Reshaping a minibinder against an HTH arsR-type domain-containing protein

The site on this HTH arsR-type domain-containing protein from Actinomycetes posed a problem of mixed chemistry. Its helices presented leucines and a tryptophan interspersed with arginines, while its proline-rich loops offered exposed backbone. A binder had to cover the greasy surface while leaving the nearby polar groups with partners or access to water.

The target sequence was: MVRGSDTDLPSTPDVLRALGDPVRWEIVRQLAGVGELACGRLEETLPISKSTISYHARILSRAGLLSVRKEGRNHFYTLRRDTLRGLIAELAEVAPPHRATAAANRTTAPPTVDGATELPTW

The starting design, a helical minibinder of 88 residues, was: DSSEDKDIDRAVYKAIRRVIYLIDIFEENPGDLSEEVRELIHIAISLLADILEAILDGSPDIKELLELFRELYKELIELMKKEKKEKQ

Co-folded model of the target and the binder:
């Protein structure tokens, strides 16, 4: 699959679609608060079966949000924070640019960021 | 508390779903959207980025950001409905 990443016409990122489910969002939320979480802990906090948890974890893993460490019969999940920060950066690029480069290109409004553009005392 | 955290989680999930919807309509017919609607969509996307970053960093601003998003989204939906009605 080819990514045409330079346009401001986005396709919904795969990571964002993976987060668009209440179970998957809650799994990510719990993982964000800890370094690693045993699957058994998710079974204690989520009102769903172990097989349903595994299904959602596979979707998160395929989207790159989750890594799985298997130790015997136990699964341990870790949030890939770099993936989530990548999503954040991608979303920020879709928003109108506010960098100094855009401001230097033209002055659409007085730059209040500089503050010093209030009239000099002289 | 656990109850307040669940409310925040629900609100974040809704913001995610709403941004997915906005991106999908932006992709389908970008020329049908007014400049004002397109600008509000970009702001909504930027707010979601801020919300997600606040979650990752543990920022206390999460509730304020969620309220801003909710208000913006309501305004955006109302504007889109108004503009669709004006075009018949």
């Amino acid at each position: 699959m080819v990514r045409g990443s330079d346009t401001d016409l986005p396709s919904t990122p795969d990571v964002l679609r993976a987060l668009g489910d209440p179970v998957r969002w809650e799994i990510v939320r719990q993982l964000a608060g800890v370094g690693e979480l045993a699957c058994g802990r998710l079974e204690e906090t989520l009102p769903i079966s172990k097989s349903t948890i595994s299904y959602h974890a596979r979707i998160l893993s395929r989207a790159g949000l989750l890594s799985v460490r298997k130790e015997g019969r136990n699964h341990f999940y870790t949030l890939r924070r770099d993936t989530l920060r990548g999503l954040i950066a991608e979303l920020a690029e879709v928003a109108p640019p506010h960098r100094a480069t855009a401001a230097a290109n033209r002055t659409t409004a007085p730059p209040t960021v500089d503050g010093a553009t209030e009239l000099p005392t002289w | 508390d656990s109850s307040e955290d669940k409310d925040i989680d629900r609100a974040v999930y809704k913001a995610i779903r709403r941004v997915i919807y906005l991106i999908d309509i932006f992709e389908e017919n970008p020329g049908d959207l007014s400049e004002e609607v397109r600008e509000l969509i970009h702001i909504a996307i930027s707010l979601l980025a801020d919300i997600l970053e606040a979650i990752l960093d543990g920022s206390p601003d999460i509730k304020e950001l969620l309220e801003l998003f909710r208000e913006l989204y309501k305004e955006l939906i109302e504007l889109m409905k108004k503009e669709k009605k004006e075009k018949q």

All structures and outcomes here were computed, and none was confirmed by experiment. Each variant was made from the best design so far, called the reference, and compared with it. Edits always refer to binder residues.

Variant 1. The edits were I16->W/D24->Q/F26->Y/D57->E. I16 had rested against target L16, L19 and W25, while D24 hydrogen-bonded to target T12 and paired with target R17. D57 formed a salt bridge with target R85, and F26 had no regular partner. In the prediction, this set seemed to diminish affinity greatly, and the starting design remained the reference. No reliable binding arrangement emerged. Tryptophan may have been too bulky for the space at position 16, but the charge lost at position 24 could also have mattered.

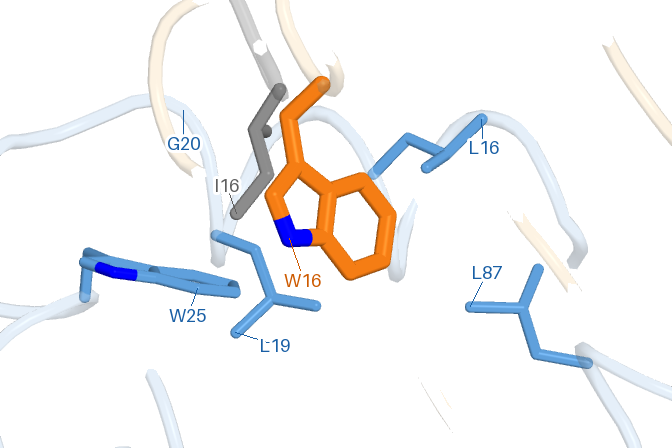
I16->W is shown near target L16, L19 and W25, with the old side chain gray, the new one orange and target residues blue. Only one of the repeated predictions is pictured each time, with dashes for its possible hydrogen bonds; some don't hold up in repeat predictions, and the text doesn't count them.

Variant 2. E27->Q changed a first-helix glutamate that had touched target P10 and S11 and hydrogen-bonded to the latter's backbone. The call for this edit was that predicted binding went up, and it entered the reference. The binder shifted, and Q27 hydrogen-bonded to the backbone of target L9 and P10 while leaning on S11. Glutamine's amide can donate hydrogen bonds to backbone carbonyls, which a charged glutamate cannot, and this probably suited the loop.

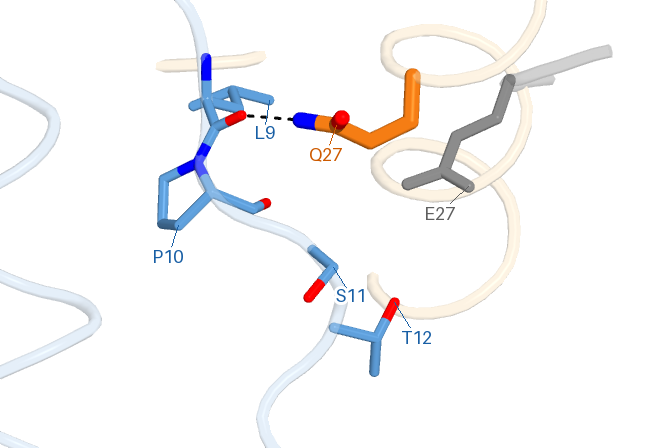
E27->Q is shown beside target L9, P10, S11 and T12.

Variant 3. R18->F/E67->K altered residues in the first and third helices, neither in sustained contact with the target. Given this pair, the binder was expected to bind better, and both edits were carried forward. Neither new side chain found a steady partner in this variant, so the contacts did not explain the gain or show which edit supplied it.

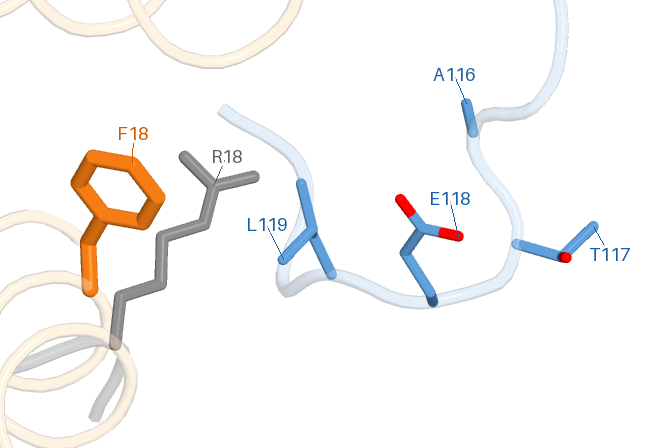
R18->F is shown with target A116, T117, E118 and L119.

Variant 4. R38->S/D57->S replaced two charged residues of the second helix. R38 had only grazed target T7, whereas D57 was paired with target R85. The edits seemed to diminish modelled affinity and were dropped. Neither serine kept hold of the target. Loss of the salt bridge was a plausible cause, since a short, neutral serine cannot balance arginine's charge, though neither edit was tried alone.

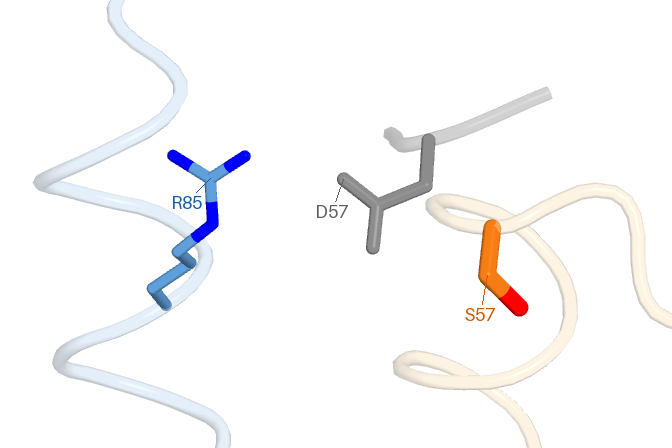
D57->S is shown with target R85.

Variant 5. V12->Y/L48->W enlarged two hydrophobic residues. V12 had lain against target W25, and L48 against target L16 and L91. Here the computed call was that binding went sharply down, so the reference stood. The binder could not be placed with confidence. Aromatic rings are larger and less adaptable than these aliphatic side chains, and either might have held the facing helices apart.

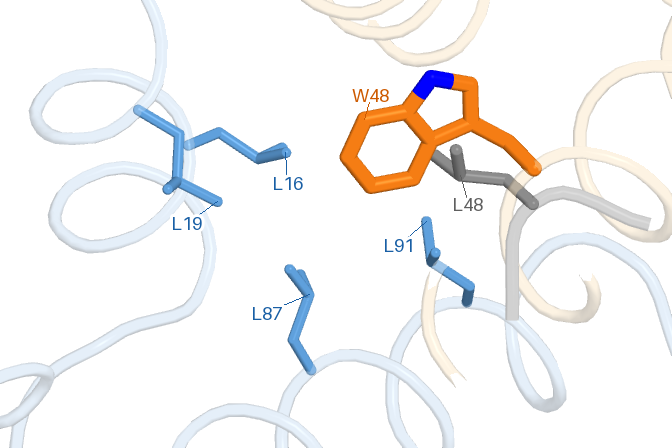
L48->W is shown among target L16, L19, L87 and L91.

Variant 6. Q27->E restored glutamate where glutamine had bonded to the backbone of target L9 and P10 and touched S11. With this edit, the binder was predicted to bind worse, and Q27 stayed. The binder moved, and E27 retained its contact with target S11 but lost the hydrogen bonds. Together with variant 2, this supported the inference that the loop preferred a hydrogen-bond donor here.

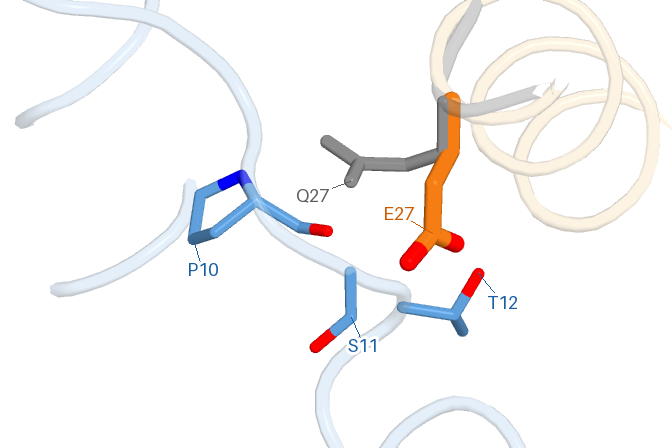
Q27->E is shown by target P10, S11 and T12, with the old binder laid onto the new pose.

Variant 7. The edits were I20->L/Q27->E/L79->F/K84->R. I20 had nestled against target T12, L16 and R17, Q27 held the backbone of target L9 and P10, and L79 and K84 had no lasting contacts. The combination seemed to diminish predicted affinity severely and was discarded. In a shifted complex, L20 lost target T12, E27 disengaged, F79 found no partner and R84 merely brushed target V113 and T117. Binder D9 and Y13 also lost contacts. E27 had already been unfavorable alone, and leucine's different branching may have added to the cost.

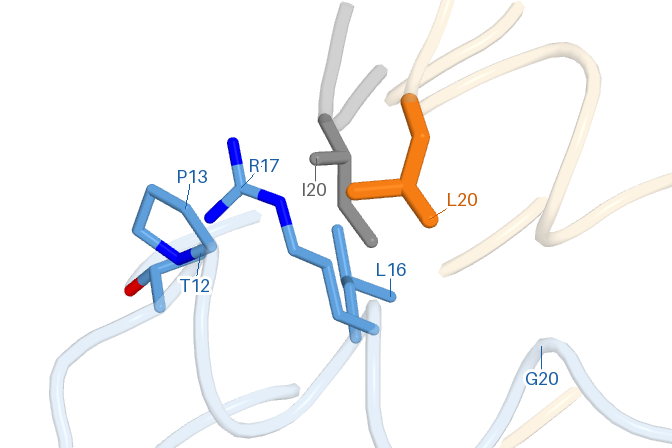
I20->L is shown with target T12, L16 and R17.

Variant 8. F26->I/E39->P/Y73->W/E78->D spanned all three helices. F26 had covered target T7 and L9, and Y73 lay on target W122 while bonding to the backbone of P120 and W122. E78 skimmed target P110, T112 and V113, and E39 had no steady partner. The call was that modelled binding went down, leaving the reference unchanged. After a shift, I26 scarcely reached target L9, P39 and D78 were unengaged, and W73 touched target P120 and W122 without hydrogen bonds. Removing the tyrosine hydroxyl may have hurt, as may putting proline in a helix.

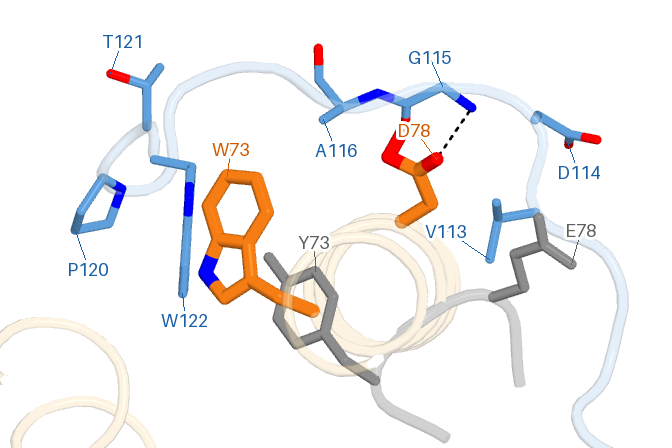
Y73->W/E78->D is shown with target V113, P120 and W122.

Variant 9. The edits were Y21->W/F26->N/L56->F/R70->K. Y21 had touched target L119, F26 target T7 and L9, and R70 target W122. L56 met target R81, L84 and R85, with a backbone hydrogen bond to R81. Given these edits, the binder was expected to bind better, and all four joined the reference. In the new arrangement, F56 lay against target W25, V28, R29, A32 and L84, and W21 spread across target A116, L119 and P120. K70 kept target W122, N26 let go, and binder H42 gained contact with target A95 and P97. The larger rings plausibly covered more nonpolar surface, although no single edit could be credited.

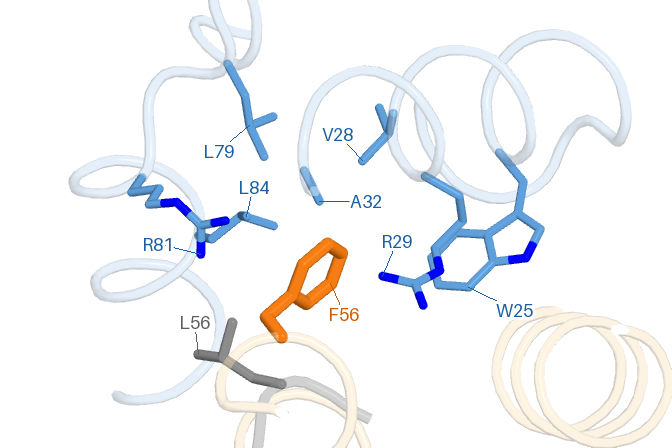
L56->F is shown among target W25, V28, R29, A32 and L84.

Variant 10. V12->T exchanged a methyl group for a hydroxyl on a residue resting against target W25. The edit seemed to diminish computed affinity, so valine was retained. T12 still touched the same tryptophan. Because the two side chains have nearly the same shape, polarity was the likely cause: a hydroxyl next to the ring may give up water without gaining an equally good partner.

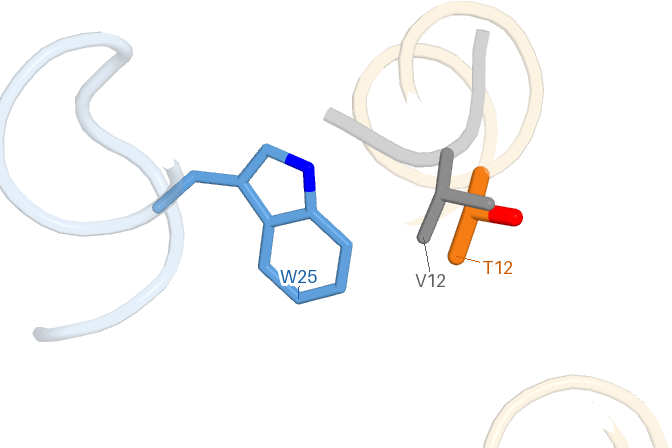
V12->T is shown against target W25.

Variant 11. N26->L put a hydrophobic side chain where asparagine had made no regular target contact. The predicted call was that binding went down, and N26 remained. Leucine found no partner either, but the binder shifted. Its I23 lost target S11, its H42 lost target P96 and P97, and its D9 approached the similarly charged target E26. The cost appeared to be indirect, and the contacts did not reveal why the binder moved.

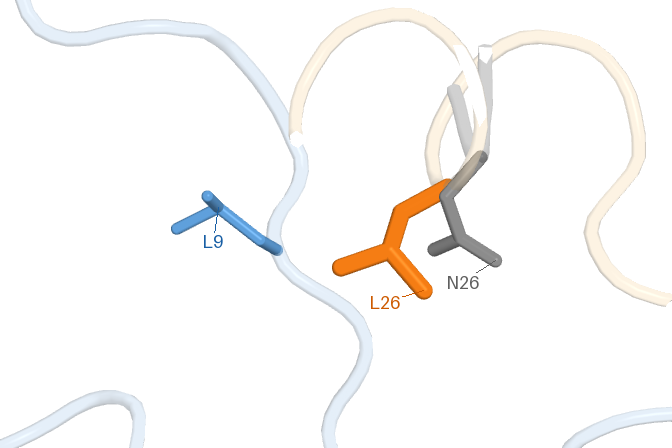
N26->L is shown near target L9, with the old binder laid onto the new pose.

Variant 12. Y13->I/K14->R changed neighbors in the first helix. Y13 had stretched over target G20, D21, P22 and W25, and K14 lay along target W122. With this pair, the binder was predicted to bind far worse, and neither edit was kept. I13 no longer reached target D21, and R14 only grazed target W122. As the binder moved, its D9 lost packing against target R29 and neared target E26. A flat ring probably covered the surface around target G20 better than a branched side chain, though the arginine may have contributed.

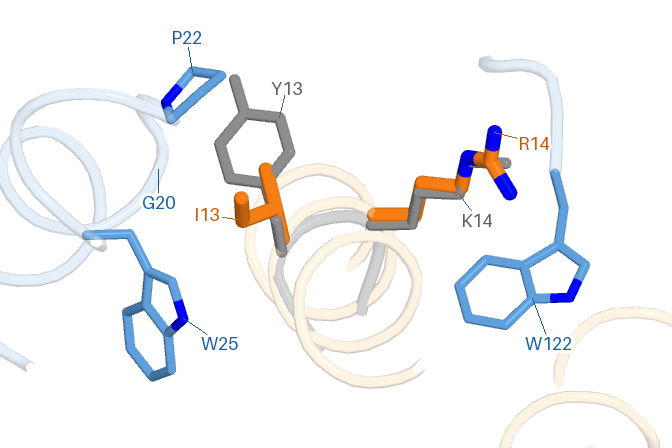
Y13->I/K14->R is shown with target G20, P22, W25 and W122, with the old binder laid onto the new pose.

Variant 13. The edits were Q27->L/D32->I/F56->M/Y73->F. Q27 had bonded to the backbone of target L9 and P10, and Y73 to that of target P120. D32, in a loop, touched target P110, and F56 occupied the patch around target V28 and L84. The set seemed to diminish modelled affinity drastically, and the reference held. There was no trustworthy complex to inspect. Still, L27 and F73 lacked the polar groups needed for those hydrogen bonds, and flexible methionine may have replaced the ring poorly.

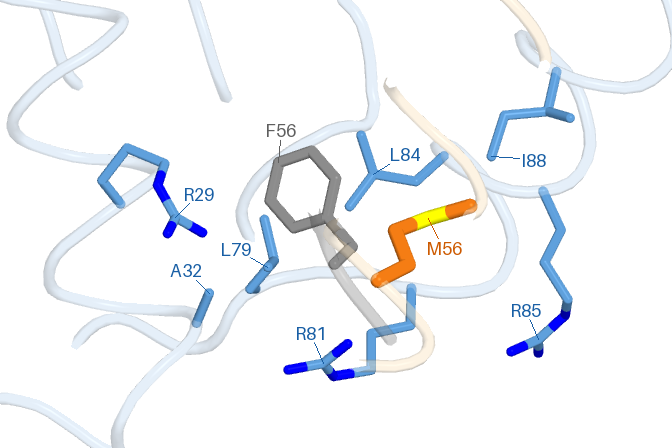
F56->M is shown near target R29, A32, L84 and I88, with the variant laid onto the earlier design's pose.

Variant 14. The edits were K14->I/E35->D/I41->M/F56->W. K14 had touched target W122, E35 formed a salt bridge with target R106, I41 had no steady partner, and F56 sat between target W25, A32 and L84. The call was that predicted binding went steeply down, and the set was rejected. The binder's placement was too uncertain to assign contacts. Tryptophan might have overfilled the space at position 56, or the shorter aspartate might have fallen short of its arginine.

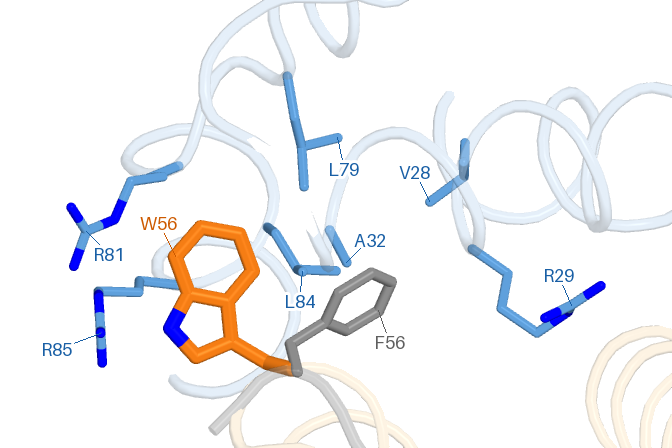
F56->W is shown among target V28, R29, A32 and L84.

Variant 15. D24->E/H42->S lengthened one side chain and shortened another. D24 had linked target T12 and R17, while H42 lay along target V94 through P97 and bonded to the backbone of A95. Given both edits, the binder was expected to bind far worse, so the reference was kept. In the shifted complex, E24 preserved the salt bridge to target R17 but lost the hydrogen bond to T12, and S42 touched only target A95. Charge alone may have been insufficient at position 24, and serine probably offered too little surface to the loop.

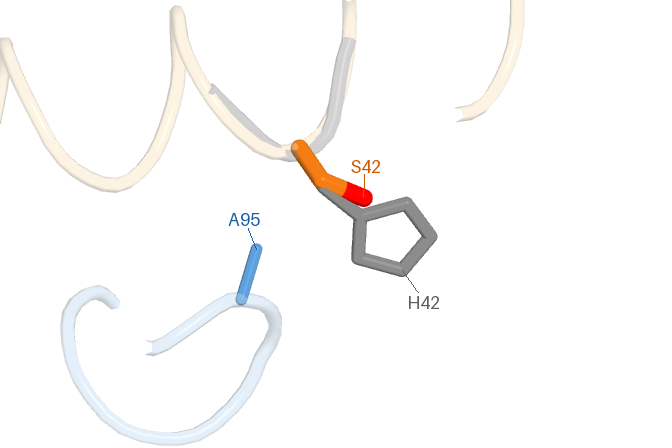
H42->S is shown beside target A95, with the old binder laid onto the new pose.

Variant 16. The edits were D9->S/D24->E/N26->L/R38->K. D9 had made a salt bridge with target R29 and a backbone hydrogen bond with target W25, and D24 engaged target T12 and R17. N26 and R38 had no lasting contacts. The combination seemed to diminish computed affinity greatly and was set aside. The binder shifted, S9 traded the old contacts for a hydrogen bond to target E26, and E24 again held only target R17. L26 and K38 stayed unengaged. The lost polar contacts probably compounded the cost already seen for N26->L alone.

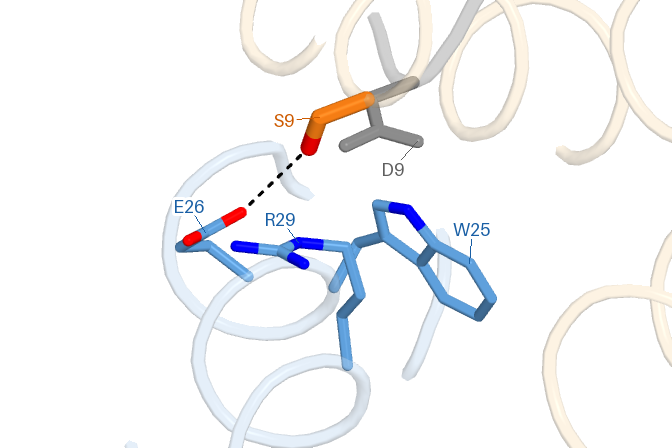
D9->S is shown with target W25, E26 and R29.

The best design overall was variant 9, which carried R18->F/Y21->W/F26->N/E27->Q/L56->F/E67->K/R70->K. It had a confidently modelled interface and was predicted to bind far better than the start.

Its sequence was: DSSEDKDIDRAVYKAIRFVIWLIDINQENPGDLSEEVRELIHIAISLLADILEAIFDGSPDIKELLKLFKELYKELIELMKKEKKEKQ

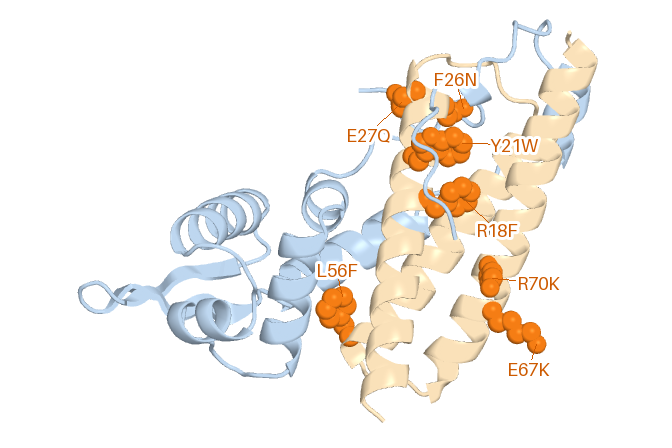
The final complex is shown with the target pale blue, the binder pale orange and side chains that differ from the start as orange spheres.

The predictions favored a nonpolar center built from binder V12, Y13, I16, I20 and L48, facing target L16, G20, W25 and L91. They also favored a design with aromatic rings at binder positions 18 and 21, both ultimately against target L119, and phenylalanine at 56 between the target's helices, although each ring arrived alongside other edits. Around the center, the preferred binder paired D9, D24 and E35 with target R29, R17 and R106, respectively, and offered Q27, H42 and Y73 as hydrogen-bond partners to loop backbone.

The clearest preferences, from single edits, were glutamine over glutamate at 27, valine over threonine at 12, and asparagine over leucine at 26. Less directly, the predictions argued against large rings at 12, 16 and 48, against lengthening D24 or replacing F56, and against removing the ring at 13 or the polar groups that met the target's arginines and backbone.